Designing a nanobody against a mycobacterial serine/threonine protein kinase

The surface that this nanobody comes to cover combines a helical stretch, neighbouring loops and parts of strands, with polar, charged and nonpolar side chains close together. It belongs to a serine/threonine protein kinase from Mycobacterium, and the sequence used may be a single domain. Every verdict on binding comes from a computed assessment of a predicted structure, and nothing is measured.

Target sequence: MKCTQNNDANGPTVSAYGLYADAAGTKNAFANFTTTFKIQDCPGGKASPGNWWHTADPNTILGQIACGIYKDNEPQVMWSNEQTFVFALIAGQPQGPDLDALYQWWAKHS

Starting nanobody: EVQLVESGGGLVQAGGSLRLSCVASGITVRNSALAWYRQPPGNERDWVATIANGNTDYADSVKGRFTVSRDNAKNTLYLQMNSLEPEDTATYYCWDFDNQIWGQGTLVTVSS

Folding the sequences together gives this model.
Amino acid sequence: MKCTQNNDANGPTVSAYGLYADAAGTKNAFANFTTTFKIQDCPGGKASPGNWWHTADPNTILGQIACGIYKDNEPQVMWSNEQTFVFALIAGQPQGPDLDALYQWWAKHS
Amino acid sequence: EVQLVESGGGLVQAGGSLRLSCVASGITVRNSALAWYRQPPGNERDWVATIANGNTDYADSVKGRFTVSRDNAKNTLYLQMNSLEPEDTATYYCWDFDNQIWGQGTLVTVSS
Repeated sequence: MKCTQNNDANGPTVSAYGLYADAAGTKNAFANFTTTFKIQDCPGGKASPGNWWHTADPNTILGQIACGIYKDNEPQVMWSNEQTFVFALIAGQPQGPDLDALYQWWAKHS
Repeated sequence: EVQLVESGGGLVQAGGSLRLSCVASGITVRNSALAWYRQPPGNERDWVATIANGNTDYADSVKGRFTVSRDNAKNTLYLQMNSLEPEDTATYYCWDFDNQIWGQGTLVTVSS
């Protein structure tokens, strides 16, 4: 899993990505990493964990997404792409970027 | 205080069936995001199935053979396991996403 510091002024403070051998490994990564934070609904009342897709192709489920708070009030968004075999997470801070900001960033860049 | 108590594990022959129960207290199963995981002997814990927000999802290795369900009156999550194989041998755990609570686990042994 590769970790990079995100220096975008309005984006996540941390981004981490992992590449897996296949879709099954990707699903397992998502399921196991989502046990590390306290899950809550994504902004707008969206399901967490839940499926995600691009709006232009709603019949193709690309993976799963979950929103939550990691120890010490660190907001995080985790997602998988089962087509590219990637698991990813982004993190913020209690004072910002918060969960809403992270989710908006994810929606823009995924 | 939130507690999850699994039961129903045991020894079963390959091809057999078993139903696991996870009785919850301190939460309402109807409103909760819950999952089953399993830990084969000497291995890491693997995801099995999730029930959340009216939807269910399964690991590819169990899809079509396992069914997760809940009985809201008994505040219980179930895992129905059919067509069991030796590789299904594991300790099975119930997980509550909201409270980050595991049950104690129940051992399933599938003999060939």

Numbering runs sequentially along each chain and follows no antibody scheme. Target residues are always identified as such, and all others belong to the nanobody, whose binding loops are CDR1, CDR2 and CDR3. Each step mutates the best design so far and is compared with it. The starting design has no reliable placement on the target.

Is predicted binding weaker or stronger with p.Asp57Ser and p.Trp95Leu? Weaker. CDR2 loses a negative charge and CDR3 a large aromatic ring. Neither design has a trustworthy pose, so contacts cannot explain the decline.

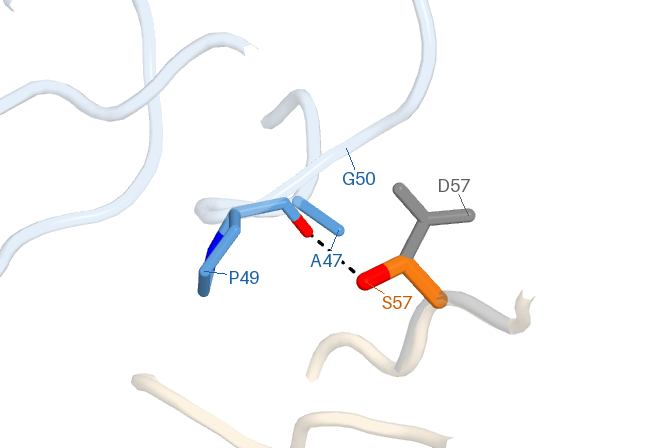
Mutation p.Asp57Ser near target Ala47, Pro49 and Gly50, with the old binder overlaid on the new pose, the old side chain gray, the new orange and target residues blue. These views use one predicted model apiece and draw its polar contacts as dashes; some don't hold up in repeat predictions, and the text doesn't count them.

Do p.Thr50Ser, p.Asn53Leu and p.Asp98Tyr help or hurt modelled binding? They hurt. CDR2 loses a methyl group and trades an amide for a hydrocarbon, while a CDR3 acid becomes aromatic. The placement remains too uncertain to suggest a cause.

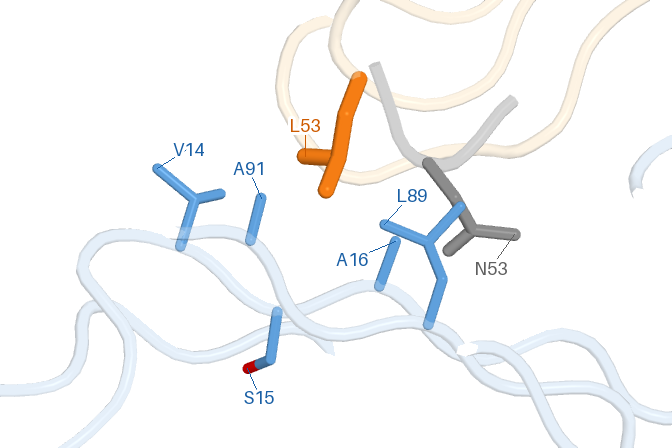
Mutation p.Asn53Leu near target Val14, Ser15, Ala16, Leu89 and Ala91, old binder overlaid on the new pose.

Is the effect of p.Asp57Leu and p.Trp95His on predicted affinity positive, negative or null? Negative. Position 57 becomes hydrophobic and position 95 takes a smaller, more polar ring, again with no dependable contacts to interpret. The starting design stays.

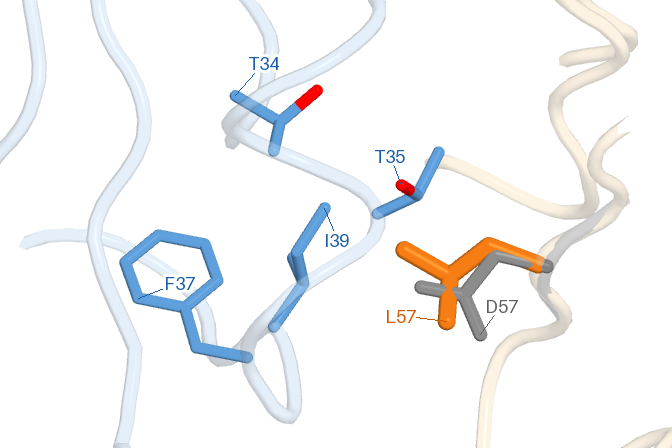
Mutation p.Asp57Leu near target Thr34, Thr35, Phe37 and Ile39, old binder overlaid on the new pose.

Is the nanobody with p.Asp98Asn and p.Gln100Met expected to be a weaker or stronger binder? Much stronger. A credible pose appears, with CDR3 against a target loop. Asn98 hydrogen bonds to the backbone of target Ile39, and Met100 lies against target Thr36, Phe37 and Lys38. An amide can donate a hydrogen bond where aspartate cannot, and flexible methionine can mould itself to nonpolar surfaces, so either may contribute. Both are carried forward.

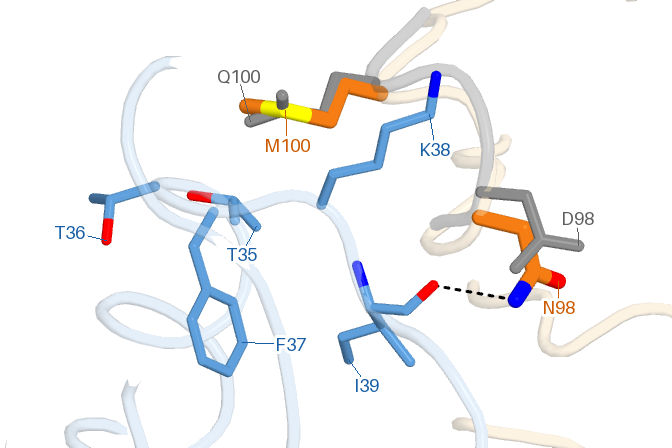
Mutations p.Gln100Met and p.Asp98Asn beside target Thr35 through Ile39.

Do p.Asn55Lys, p.Asp57Glu and p.Tyr58His, all in CDR2, help or hurt predicted binding? They hurt badly. Beforehand, Asn55 has no steady partner, Tyr58 grazes target Lys27, and Asp57 forms a salt bridge with that lysine while lying near the like charge of target Glu82. Afterwards the pose is unreliable, and no single mutation can be blamed.

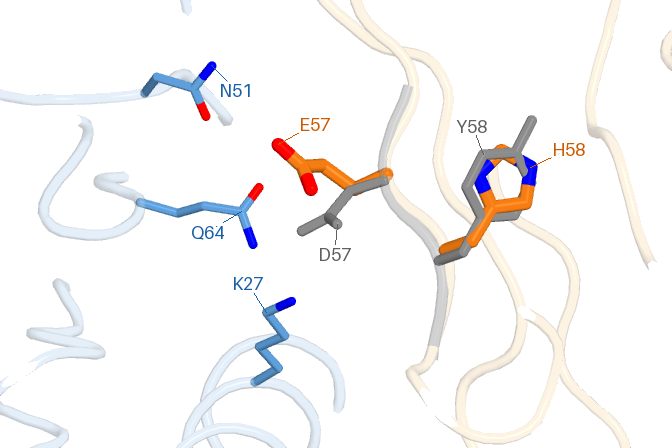
Mutations p.Asp57Glu and p.Tyr58His overlaid on the earlier pose, near target Lys27, Asn51 and Gln64.

Is the computed effect of p.Asp57Leu and p.Met100Ala on affinity positive, negative or null? Strongly negative. Leucine cannot keep the salt bridge to target Lys27, and alanine is probably too short to replace methionine against target Thr36, Phe37 and Lys38. Either loss could explain why the placement becomes uncertain.

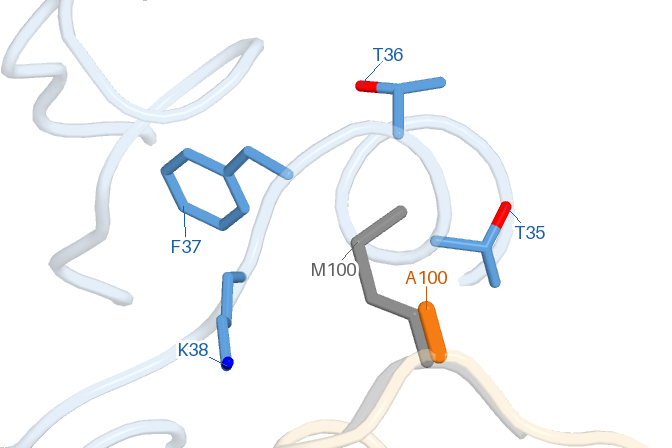
Mutation p.Met100Ala overlaid on the earlier pose, near target Thr35 through Lys38.

Does p.Ala52Val make modelled binding weaker or stronger? Far weaker. Ala52 in CDR2 rests against target Pro49, and with valine no convincing pose remains. This lone mutation suggests that there is little room here for a branched side chain.

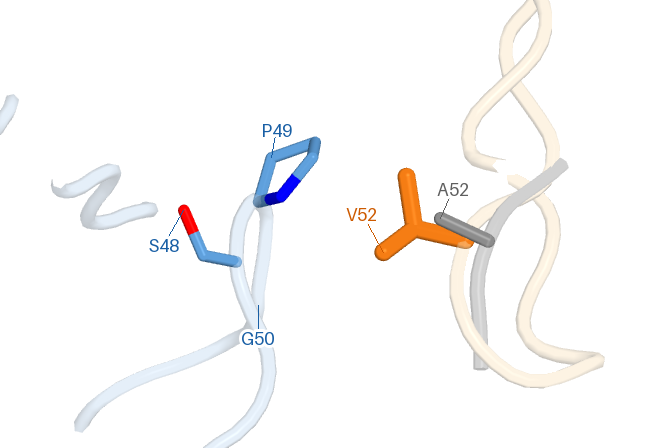
Mutation p.Ala52Val overlaid on the earlier pose, near target Ser48, Pro49 and Gly50.

Are p.Asn98Gly and p.Met100Arg predicted to help or hurt? They hurt greatly. Glycine removes the side chain at a position bonded to target Ile39, and arginine puts a charge where methionine packs. The nanobody no longer settles reliably.

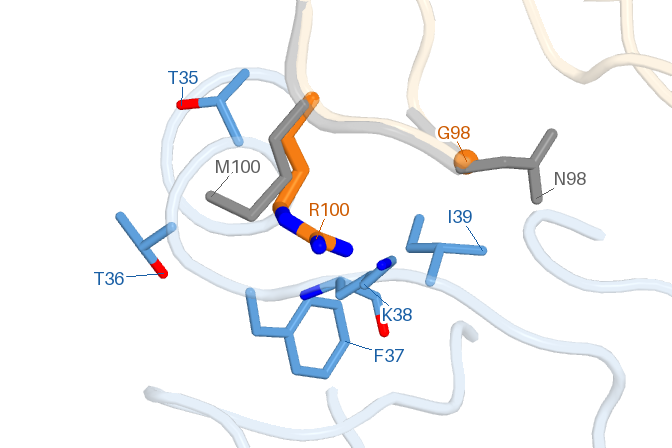
Mutations p.Met100Arg and p.Asn98Gly overlaid on the earlier pose, near target Thr35 through Ile39.

Is the effect of p.Met100Arg alone on expected affinity positive, negative or null? Strongly negative. Even with Asn98 retained, the pose becomes uncertain. Methionine's patch includes target Phe37 and Lys38, so arginine plausibly both spoils nonpolar packing and brings two positive charges together.

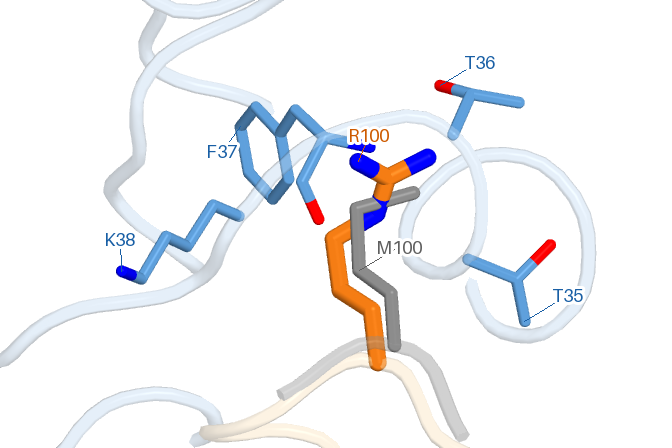
Mutation p.Met100Arg with target Thr35, Thr36, Phe37 and Lys38.

Is computed binding weaker or stronger with p.Asp57Glu and p.Phe97Leu? Much weaker. Phe97 in CDR3 sits against target Thr34 and Ile39 and shares a backbone hydrogen bond with the latter, whereas the variant has no dependable pose. Leucine may fill the ring's space poorly, or the longer glutamate may misalign the bridge to target Lys27.

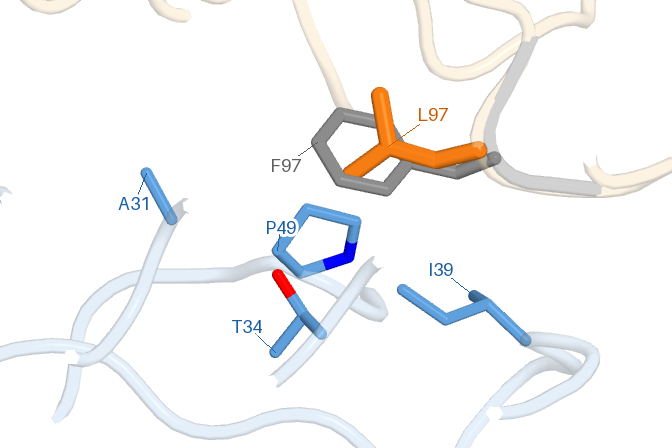
Mutation p.Phe97Leu overlaid on the earlier pose, near target Ala31, Thr34, Ile39 and Pro49.

Does p.Asn53Lys help or hurt predicted affinity? It helps. This CDR2 position keeps touching target Ala47 but trades a hydrogen bond to the backbone of target Pro49 for a salt bridge with target Asp41. Lysine's reach and charge probably account for the gain. Nearby, Asn55 gains a hydrogen bond to target Asn51, and Phe97 replaces Ala52 against target Pro49. Lys53 is kept.

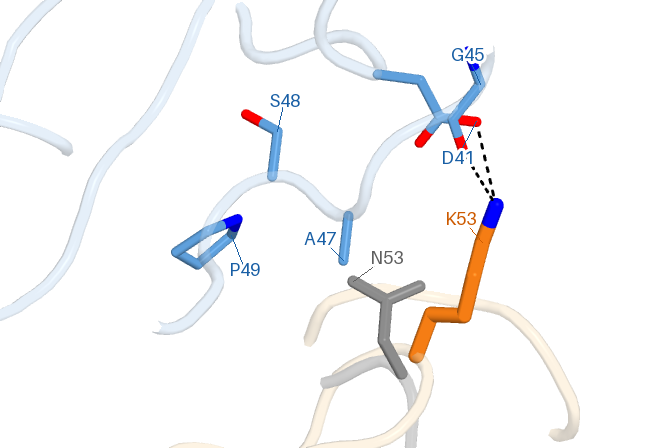
Mutation p.Asn53Lys with target Asp41, Gly45, Ala47, Ser48 and Pro49.

Is the modelled effect of p.Ala33Leu and p.Asn98Lys positive, negative or null? Strongly negative. Ala33 in CDR1 only brushes target Ser48 and Pro49, and Asn98 bonds to target Ile39. The variant cannot be placed with confidence, perhaps because leucine crowds the surface or lysine cannot reproduce the amide's bond.

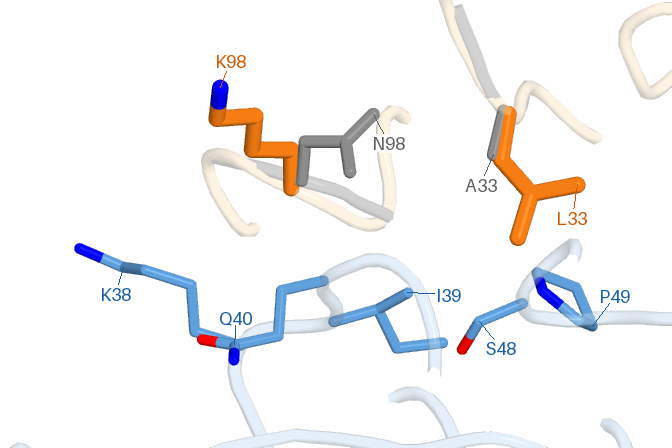
Mutations p.Asn98Lys and p.Ala33Leu overlaid on the earlier pose, near target Lys38, Ile39, Gln40, Ser48 and Pro49.

Do p.Asn55Ser and p.Phe97Tyr make predicted binding weaker or stronger? Weaker. Tyr97 preserves phenylalanine's backbone bond and its packing against target Ile39 and Pro49. The shorter Ser55 loses the hydrogen bond to target Asn51 and merely skims target Pro49, making it the likelier cause, though it is not tested alone.

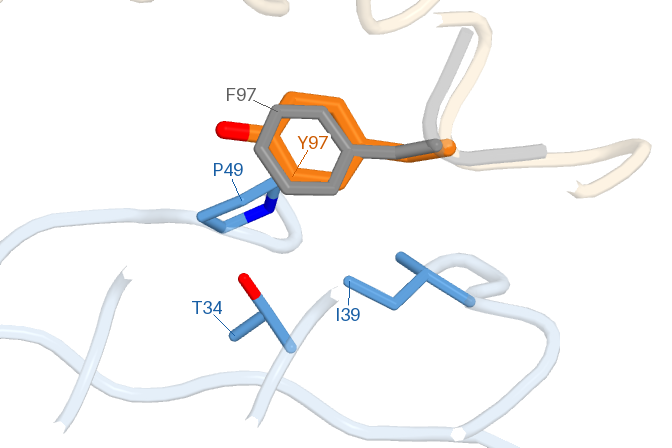
Mutation p.Phe97Tyr with target Thr34, Ile39 and Pro49.

Do p.Phe97Tyr and p.Met100Val help or hurt computed binding? They hurt considerably. Tyr97 keeps the existing contacts and adds target Thr34, but Val100 reaches only target Lys38, giving up target Thr36 and Phe37. Framework Tyr37 also loses its packing against target Ala31. Valine seems too short to span methionine's patch.

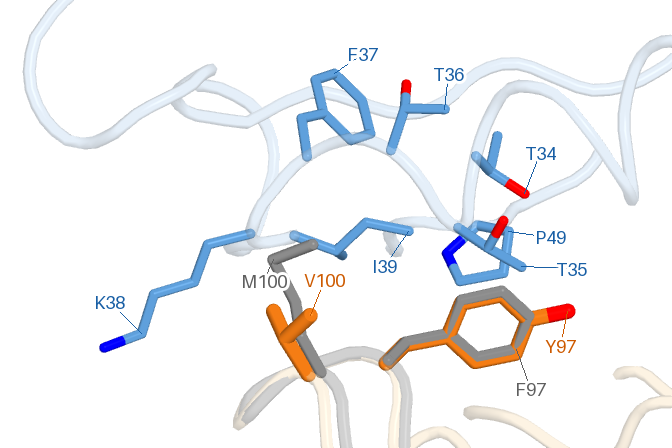
Mutations p.Phe97Tyr and p.Met100Val with target Thr34 through Ile39 and Pro49.

Is the effect of p.Lys53Phe and p.Phe97Leu on predicted affinity positive, negative or null? Strongly negative. Position 53 can no longer pair with target Asp41, position 97 loses the ring that meets target Ile39 and Pro49, and the pose becomes doubtful. Both losses may matter.

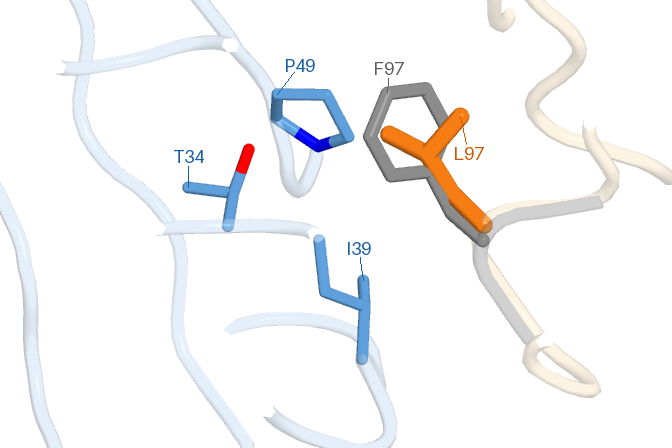
Mutation p.Phe97Leu overlaid on the earlier pose, near target Thr34, Ile39 and Pro49.

Is expected binding weaker or stronger with p.Asn55Ser and p.Trp95Leu? Far weaker. Asn55 bonds to target Asn51 and Trp95 covers target Thr35, but their smaller replacements yield no reliable placement. Shorter polar reach and the loss of a broad ring are both plausible causes.

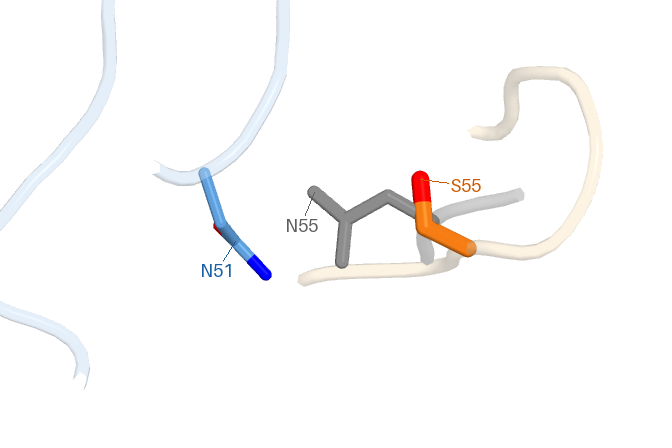
Mutation p.Asn55Ser overlaid on the earlier pose, near target Asn51.

Do p.Gly54Thr and p.Phe97Tyr help or hurt modelled affinity? They help. In CDR2, Thr54 meets target Ala47 where glycine has no steady contact. Tyr97 keeps its bond and packing with target Ile39, while Ala52 takes over target Pro49 and Tyr37 loses its packing against target Ala31. The added threonine surface may be useful, but credit cannot be divided. Both mutations join the best design so far.

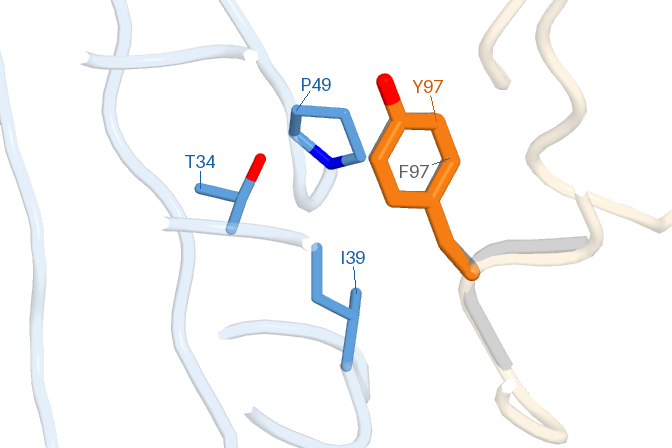
Mutation p.Phe97Tyr beside target Thr34, Ile39 and Pro49.

Is the predicted effect of p.Asp57Leu alone positive, negative or null? Negative. A salt bridge to target Lys27 and a hydrogen bond to target Gln64 give way to simple packing against that glutamine. The like-charge pairing with target Glu82 disappears and Tyr37 regains target Ala31, but apparently these do not repay the polar losses.

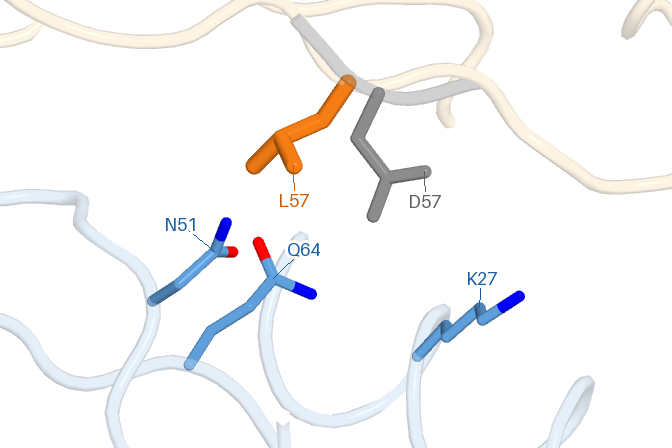
Mutation p.Asp57Leu with target Lys27, Asn51 and Gln64.

Is modelled binding weaker or stronger with p.Thr28Asp, p.Thr56Leu and p.Asp57Leu? Stronger. Leu57 again gives up aspartate's polar contacts, but now lies against target Pro49 and Gly50. Thr50 replaces Ala52 against target Pro49, Thr54 leaves target Ala47, and Asn55 switches its hydrogen bonding from target Asn51 to the backbone of target Ala47 and Pro49. Positions 28 in CDR1 and 56 in CDR2 have no steady target contact before or after. Since leucine at 57 is unfavorable alone, one or both may act indirectly, perhaps by reseating CDR2. All three are kept.

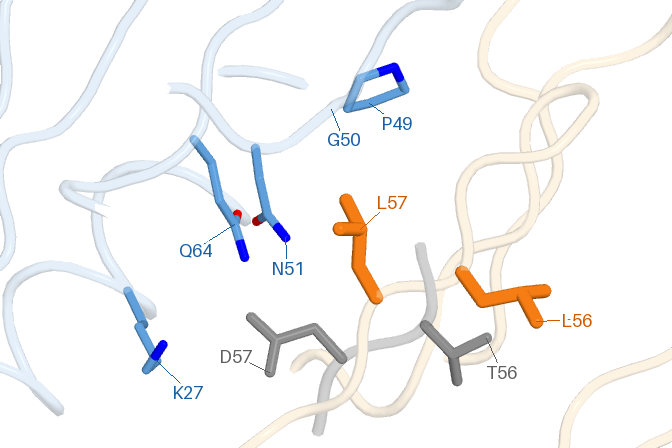
Mutations p.Asp57Leu and p.Thr56Leu with target Lys27, Pro49, Gly50, Asn51 and Gln64.

This gives the best design overall: EVQLVESGGGLVQAGGSLRLSCVASGIDVRNSALAWYRQPPGNERDWVATIAKTNLLYADSVKGRFTVSRDNAKNTLYLQMNSLEPEDTATYYCWDYNNMIWGQGTLVTVSS

It carries p.Thr28Asp, p.Asn53Lys, p.Gly54Thr, p.Thr56Leu, p.Asp57Leu, p.Phe97Tyr, p.Asp98Asn and p.Gln100Met. Its interface is confidently modelled, and its predicted binding is far better than that of the start.

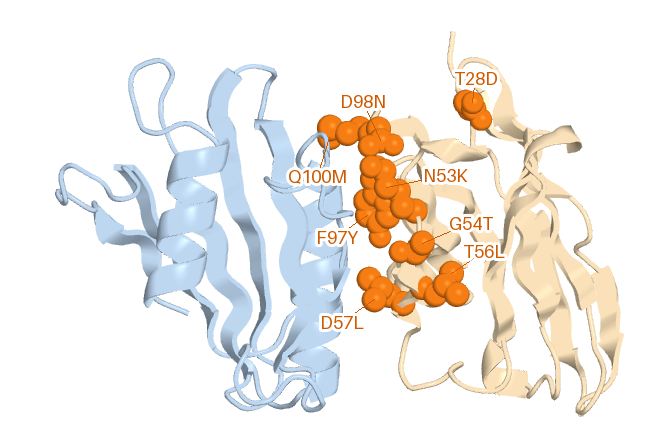
The whole final complex, with the target pale blue, the binder pale orange and side chains that differ from the start as orange spheres.

Against this target, the predictions favor a CDR3 that combines backbone hydrogen bonds with broad packing: an aromatic ring at 97 and asparagine at 98 beside target Ile39, long, uncharged methionine at 100 across target Thr36 to Lys38, and tryptophan at 95 on target Thr35. In CDR2 they favor a positive side chain at 53 for target Asp41, an amide at 55 and a small residue at 52. Leucine at 57 is favored only alongside the mutations at 28 and 56. The framework completes the modelled interface, with Tyr37 and Trp47 at target Ala31, Tyr37 and Trp102 on target Thr35, and Asp60 pairing with target Lys27.

The predictions most directly discourage valine at 52, arginine at 100 and an unaccompanied leucine at 57. Short side chains at 100, leucine at 95 or 97, serine at 55 and replacements for Asn98 also look unfavorable, although that evidence comes only from combined mutations.